The target is the DNA mismatch endonuclease Vsr from Chryseobacterium.

Target sequence: MTNPNKHNSRSYIMSMIKGRNTRPELLVRKFLHAKGLRYRLHPKKLAGKPNIYLSKYGVVVEVRGCFWHGHENCSLFILPKTNRAWWAKKIKQTKERDYKNEIILLSQKIKTIVVWECSLGNNCREQTLEELYIEIINSLNTSL

Starting minibinder sequence: SIPELERRFSYLLKIFKKLIKAGLEWSKEYHKVFMKLLEVAGTLEKEKEKAKAKKTGKSHHNQ

Co-folded model of the target and the binder:
């Protein structure tokens, strides 16, 4: 079986970063564990293949890279000078996929909480994680 | 040239991997290397497409 030589250098960079256990993801997981929250890793049956699923709360936590997911008004989301149309299209497709996955999860009564990588920088990390915790806890308490 | 761009891509990739391993994903250095990687990758892809077009004999000379 022959693999056509079709991968490009941009796809290779993406594959390196899309791997499991990124440092921002590990930061969030360590915090959730320290707060005593139980979660499942890499639930294969959920749309978008989220890394963190808290079944008790009906919540998925997505830790998103700001470039790859097109975080608007963020200094970490700047299109390269070359291939700008391609990058813009790629980012738009990713955002559309993110939305579709969120809708699918919501139809299964699973809420998506997004944590942007820029919000985990040293200056704002503590506040971001505490707000995440509160949002998770409140998800259990919002049923009527 | 493509060999030169490939060597530069490989070099930048090594630096990028070291920054990730060192836990420097929020540093200015990480961001700079990431943007350089994307620029080199885009240029490399354009050069590979030009070389591919010449090899297949389907070159269209646009002014």

All structures and binding outcomes described here are computed predictions, and none comes from an experiment.

## Candidate 1: F34I/A41Q

F34I/A41Q is predicted to impair binding relative to the starting design, which remains the parent sequence. Phe34, in the binder's second helix, lies against target Ile13, Ile17, Phe67 and Trp68, while binder Ala41 meets target Ser9. Isoleucine may cover that hydrophobic patch less fully than a ring, but the candidate has no reliable pose to confirm this.

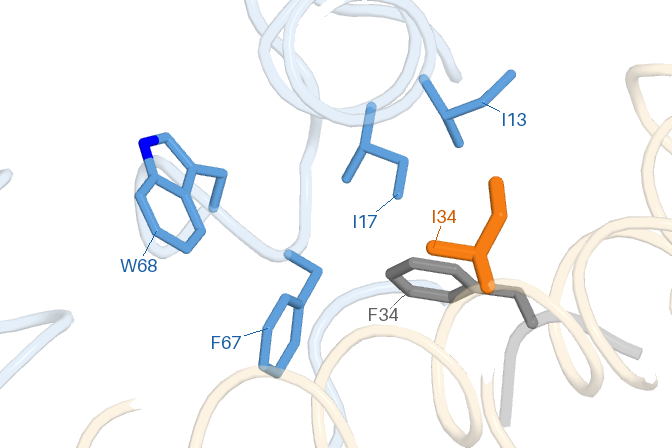
F34I beside target Ile13, Ile17, Phe67 and Trp68, with the old side chain gray, the new one orange and target residues blue. Throughout, dashed lines are the polar contacts of just the one model drawn; the text counts only contacts that most of the models share.

## Candidate 2: F9N/E39Y

F9N/E39Y is a much poorer predicted binder. In the parent sequence, Phe9 of the first helix contacts target Ser9, Tyr12 and Ile13. Glu39 of the second helix rests on target Pro80 and Lys81, hydrogen bonding to the backbone of Lys81 and Thr82 and to the Thr82 side chain. The changes probably sacrifice both nonpolar contact and hydrogen bonds.

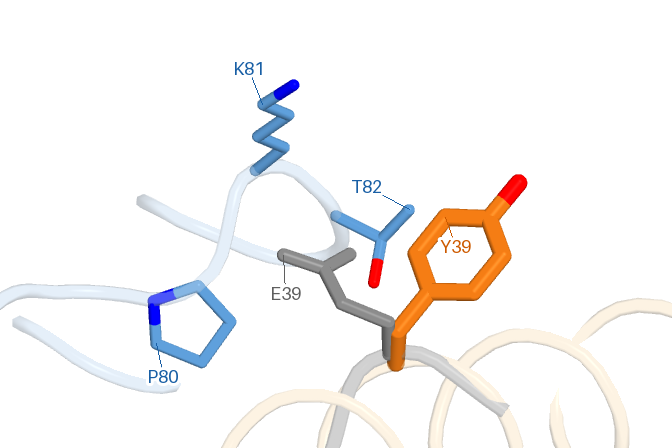
E39Y, overlaid on the parent's pose, near target Pro80, Lys81 and Thr82.

## Candidate 3: E25W/E39L

The pair E25W/E39L gives a poorer predicted binder. Glu25, in the loop between the binder's helices, forms a salt bridge with target Arg23. Tryptophan lacks the charge for that bridge, and a leucine side chain cannot accept the hydrogen bonds of binder Glu39, so either loss could matter.

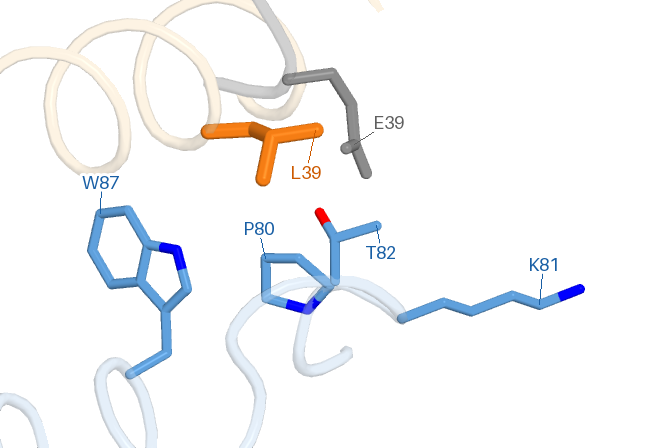
E39L with target Pro80, Lys81, Thr82 and Trp87.

## Candidate 4: F34G/E39V

F34G/E39V is predicted to impair binding severely. Glycine leaves no side chain to meet target Phe67 and Trp68, and valine offers no polar group to target Thr82. Both residues also favor helices less than those they replace, which may destabilize the second helix.

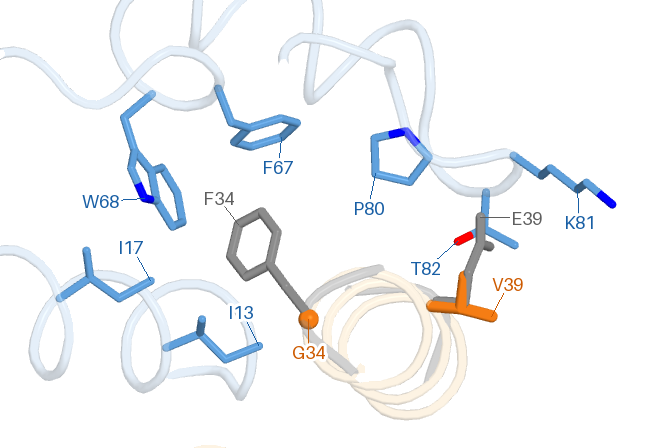
F34G and E39V, placed on the parent's pose, with target Ile13, Ile17, Phe67, Trp68 and Pro80 to Thr82.

## Candidate 5: Y30I/L37W

With Y30I/L37W, the design is a far poorer predicted binder. Both positions are in the second helix, where Tyr30 only grazes target Ile17 and Leu37 sits against target Ile13. A bulky indole may not fit in the leucine's space, though the candidate's placement is too uncertain to tell.

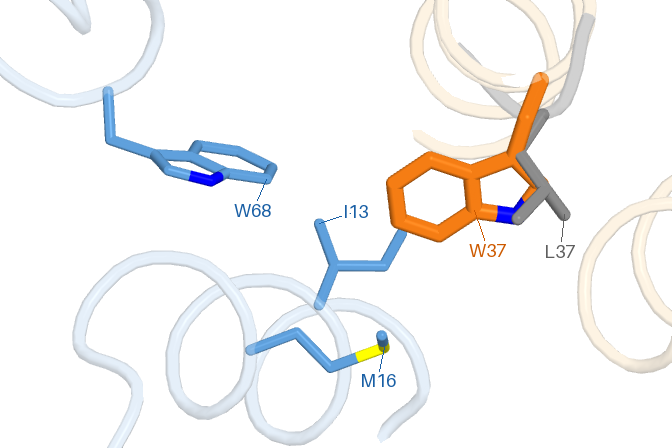
L37W near target Ile13, Met16 and Trp68.

## Candidate 6: F34I/E39L

Combining two earlier changes as F34I/E39L is predicted to impair binding. The binder gives up both its ring against target Phe67 and Trp68 and its carboxylate beside target Thr82. Aliphatic replacements apparently do not compensate, although the cost of each is unknown.

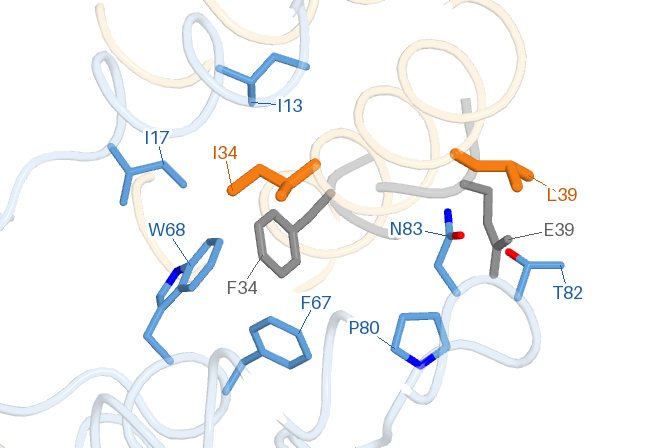
F34I and E39L among target Ile13, Ile17, Phe67, Trp68, Pro80, Thr82 and Asn83.

## Candidate 7: Y30M/E45S

Y30M/E45S is a poorer predicted binder than the parent sequence. Glu45, further along the second helix, touches target Asn8 and forms a salt bridge with target Arg10. Short, neutral serine cannot keep that charge pairing. Binder Tyr30 has little target contact to lose, but its replacement could affect the binder's own fold.

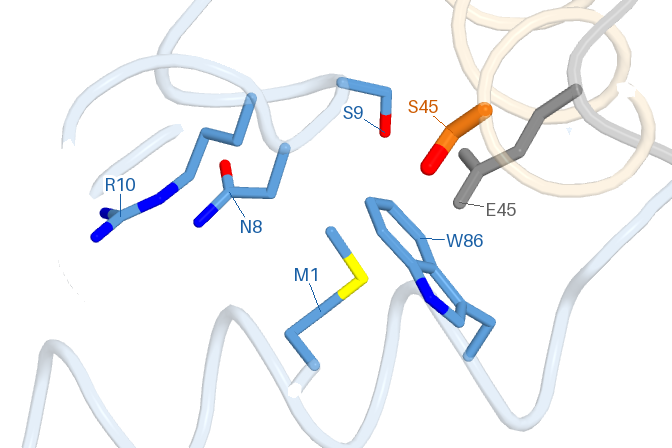
E45S with target Asn8, Ser9, Arg10 and Trp86.

## Candidate 8: L13E/E39K

The changes L13E/E39K are predicted to impair binding. Leu13, in the first helix, lies against target Tyr12 and Met16, where a glutamate would probably pay a penalty for shedding water. Lysine at binder position 39 puts a hydrogen bond donor where the parent has an acceptor.

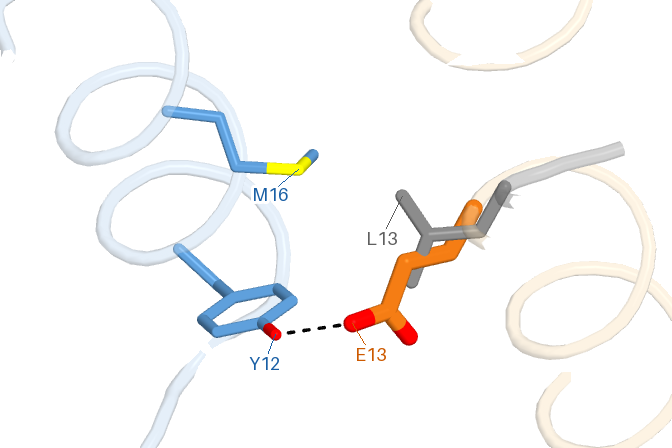
L13E beside target Tyr12 and Met16.

## Candidate 9: F34G/A41Q

F34G/A41Q yields a poorer predicted binder. Removing the ring of binder Phe34 likely leaves a gap over target Ile13, Ile17, Phe67 and Trp68, while glutamine needs more room than alanine beside target Ser9. Since candidate 1 also carries A41Q, that change may contribute to both results.

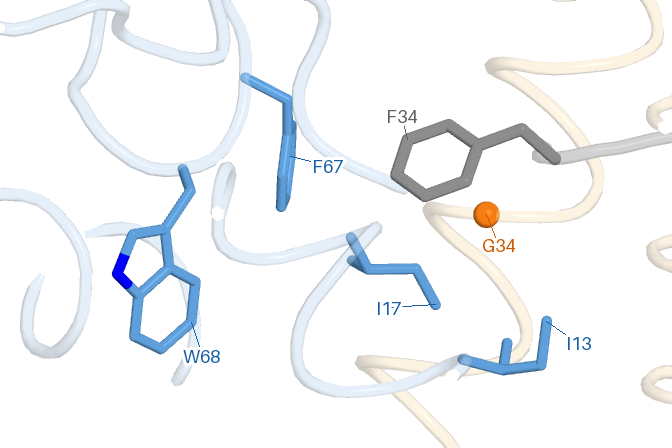
F34G facing target Ile13, Ile17, Phe67 and Trp68.

## Candidate 10: G23D/L37K

G23D/L37K is predicted to impair binding greatly. Gly23 in the binder's loop makes only glancing contact with target Arg23. Aspartate could attract that arginine, but it also restricts the loop's backbone. Lysine at binder position 37 brings a charge next to hydrophobic target Ile13, another plausible cost.

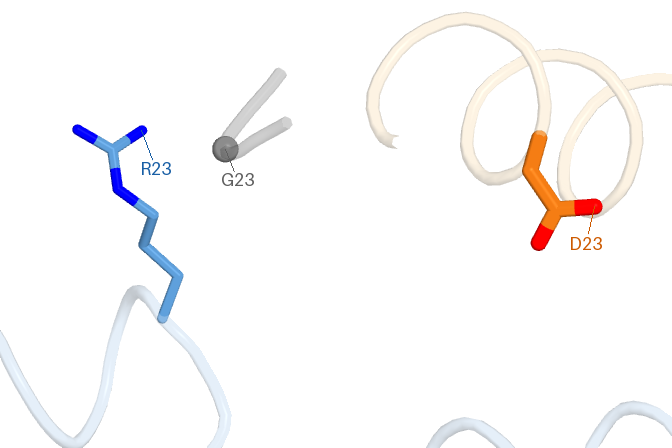
G23D, superimposed on the parent's pose, near target Arg23.

## Candidate 11: E39F/T43H

The candidate carrying E39F/T43H is a poorer predicted binder. Phenylalanine might still lie against target Pro80, but it cannot reproduce the hydrogen bonds of binder Glu39. Thr43, one helical turn away, scarcely reaches target Thr82 and Asn83, so its contacts say little about the effect of histidine.

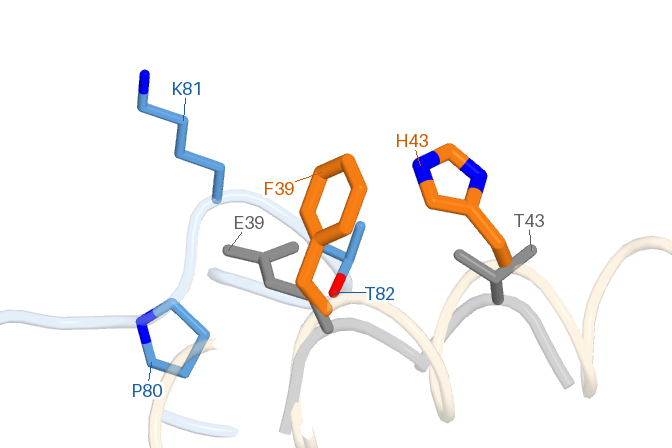
E39F and T43H alongside target Pro80, Lys81 and Thr82.

## Candidate 12: L13F/E39D

Introducing L13F/E39D is predicted to impair binding. Aspartate keeps the charge of binder Glu39 but is one carbon shorter, and may fall short of target Lys81 and Thr82. Phenylalanine stays hydrophobic but presents a different shape to target Tyr12 and Met16. Geometry may thus matter as much as chemical class.

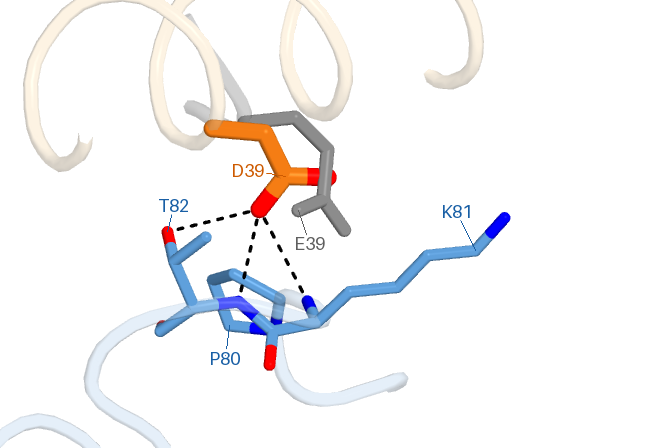
E39D next to target Pro80, Lys81 and Thr82.

## Candidate 13: F9L/H31F

F9L/H31F makes a poorer predicted binder. Leucine offers less surface than binder Phe9 to target Ser9, Tyr12 and Ile13. His31, in the second helix, touches target Leu76, which should in principle suit phenylalanine. Without a dependable model of this complex, the cause stays open.

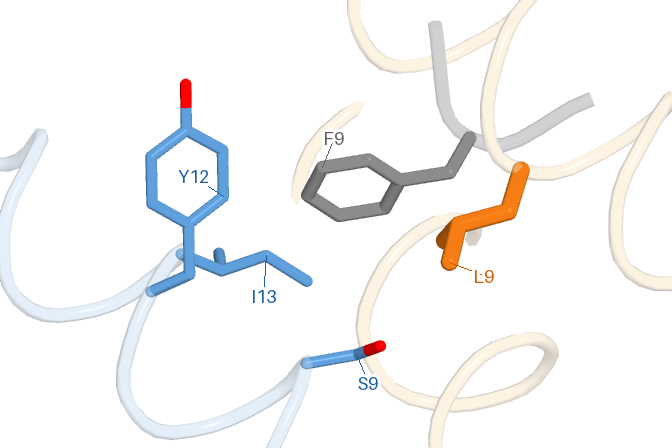
F9L with target Ser9, Tyr12 and Ile13.

## Candidate 14: F16M/W26F

F16M/W26F is a much better predicted binder and becomes the parent sequence. In the first helix, Phe16 contacts target Met16 and Ile17, whereas the methionine replacing it lies against target Arg20. In the binder's loop, Trp26 touches target Arg23, Pro24, Leu120 and Gly121 and hydrogen bonds to the backbone of target Glu117. Phe26 keeps only Leu120 and Gly121 from that set and adds target Leu27.

The binder's pose also shifts. Its Phe9 gains target Ile17 and its Ile20 gains target Arg20, while its Phe9 and Leu13 both leave target Tyr12. Binder Lys17 leaves target Met16 and approaches the like charge of Arg20. Flexible methionine may let the helix settle more favorably, but the two changes come together and neither can take sole credit.

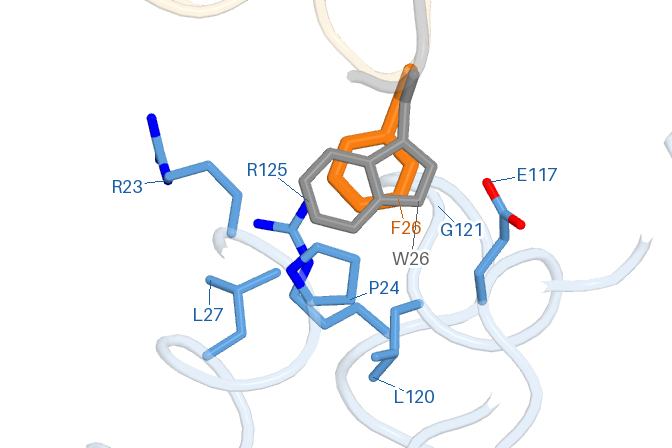
W26F amid target Arg23, Pro24, Leu27, Glu117, Leu120, Gly121 and Arg125.

## Candidate 15: F26E/L38W

F26E/L38W is predicted to impair binding sharply relative to the new parent sequence. Glutamate puts a charge where binder Phe26 meets target Leu27, Leu120 and Gly121. Leu38, in the second helix, nestles among target Phe67, Trp68, Pro80 and Trp87, a pocket that tryptophan may overfill.

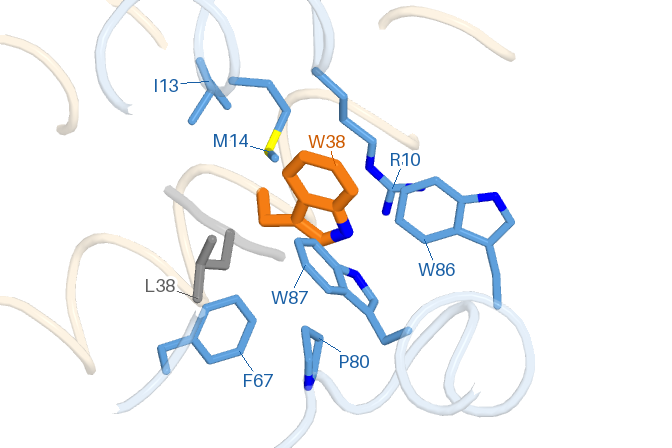
L38W with target residues including Phe67, Pro80, Trp86 and Trp87.

## Candidate 16: F26W/K48Y

F26W/K48Y is predicted to improve binding, and both changes are carried forward. The restored binder Trp26 keeps target Leu27, Leu120 and Gly121, regains Arg23 and Pro24, and again hydrogen bonds to the Glu117 backbone, which a phenylalanine ring cannot do.

In the second helix, Tyr48 contacts target Ile13 just as Lys48 does, though a ring may suit that nonpolar partner better. Nearby, binder Leu44 and Glu45 lose contact with Ile13, and Glu45 gives up a hydrogen bond to target Ser11 while gaining packing against target Arg10. Either change, or both, could account for the improvement.

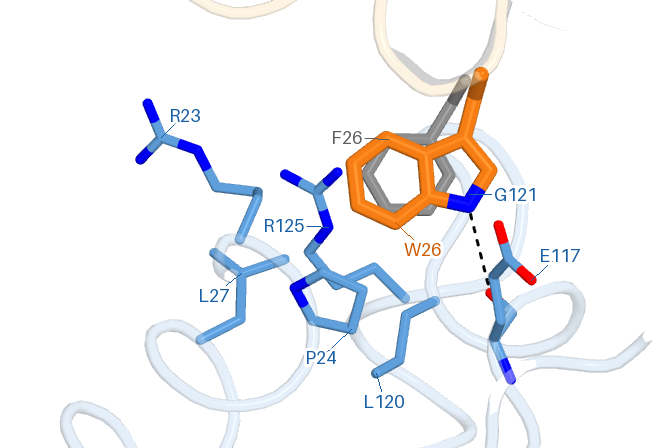
F26W amid target Arg23, Pro24, Leu27, Glu117, Leu120, Gly121 and Arg125.

## Candidate 17: L38A/E45Y

L38A/E45Y is a far poorer predicted binder. Alanine would leave much of the aromatic pocket around binder Leu38 empty. In the parent sequence, Glu45 hydrogen bonds to the backbone of target Arg10 and lies against Arg10, Met14 and Trp86, an arrangement that tyrosine may disrupt.

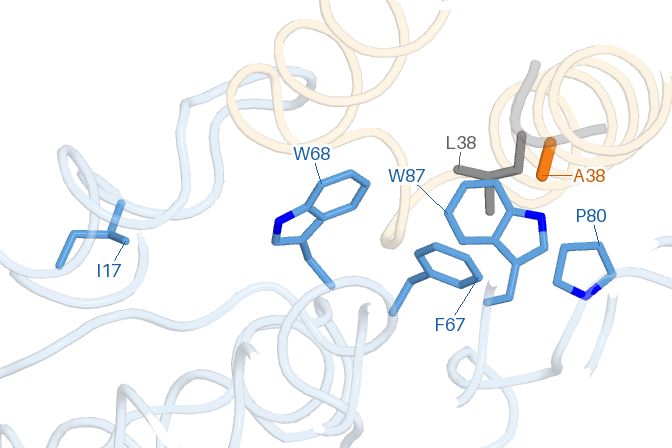
L38A surrounded by target Ile17, Phe67, Trp68, Pro80 and Trp87.

## What the predictions favor

Candidate 16 is the best design overall, a far better predicted binder than the start, with a confidently modelled interface. Because position 26 returns to tryptophan, its net changes are F16M/K48Y.

Final sequence: SIPELERRFSYLLKIMKKLIKAGLEWSKEYHKVFMKLLEVAGTLEKEYEKAKAKKTGKSHHNQ

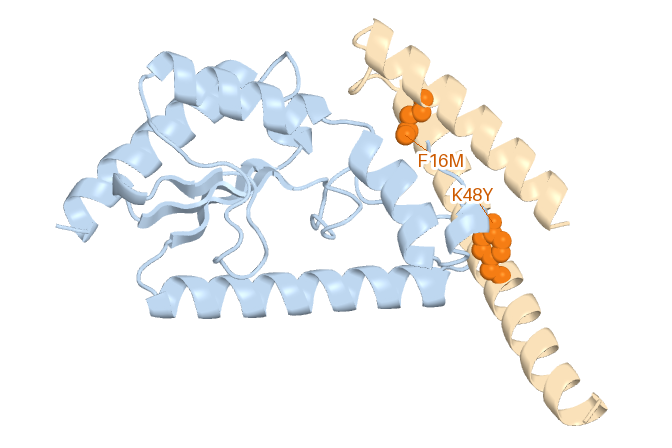
The final complex, with the target pale blue, the binder pale orange and the side chains of F16M and K48Y as orange spheres.

Every candidate carries two changes, so preferences at single positions are inferences. The predictions favor a hydrophobic center on the binder's second helix, with aromatic Phe34 and medium-sized Leu38 against target Phe67 and Trp68, and leucine kept at position 37. In the first helix, they favor Phe9 and Leu13 over target Met16, and a flexible methionine at position 16 beside target Ile17 and Arg20. Aromatic residues suit binder position 26, near target Leu27 and Leu120, and position 48, against target Ile13.

Around these, the predictions favor keeping the binder's glutamates: Glu25 for target Arg23, Glu39 for target Lys81 and Thr82, and Glu45 for target Arg10. They disfavor designs that put charges at the hydrophobic positions 13, 26 and 37, shrink Phe9, Phe34 or Leu38, place tryptophan at 37 or 38, or replace Glu39, even with aspartate.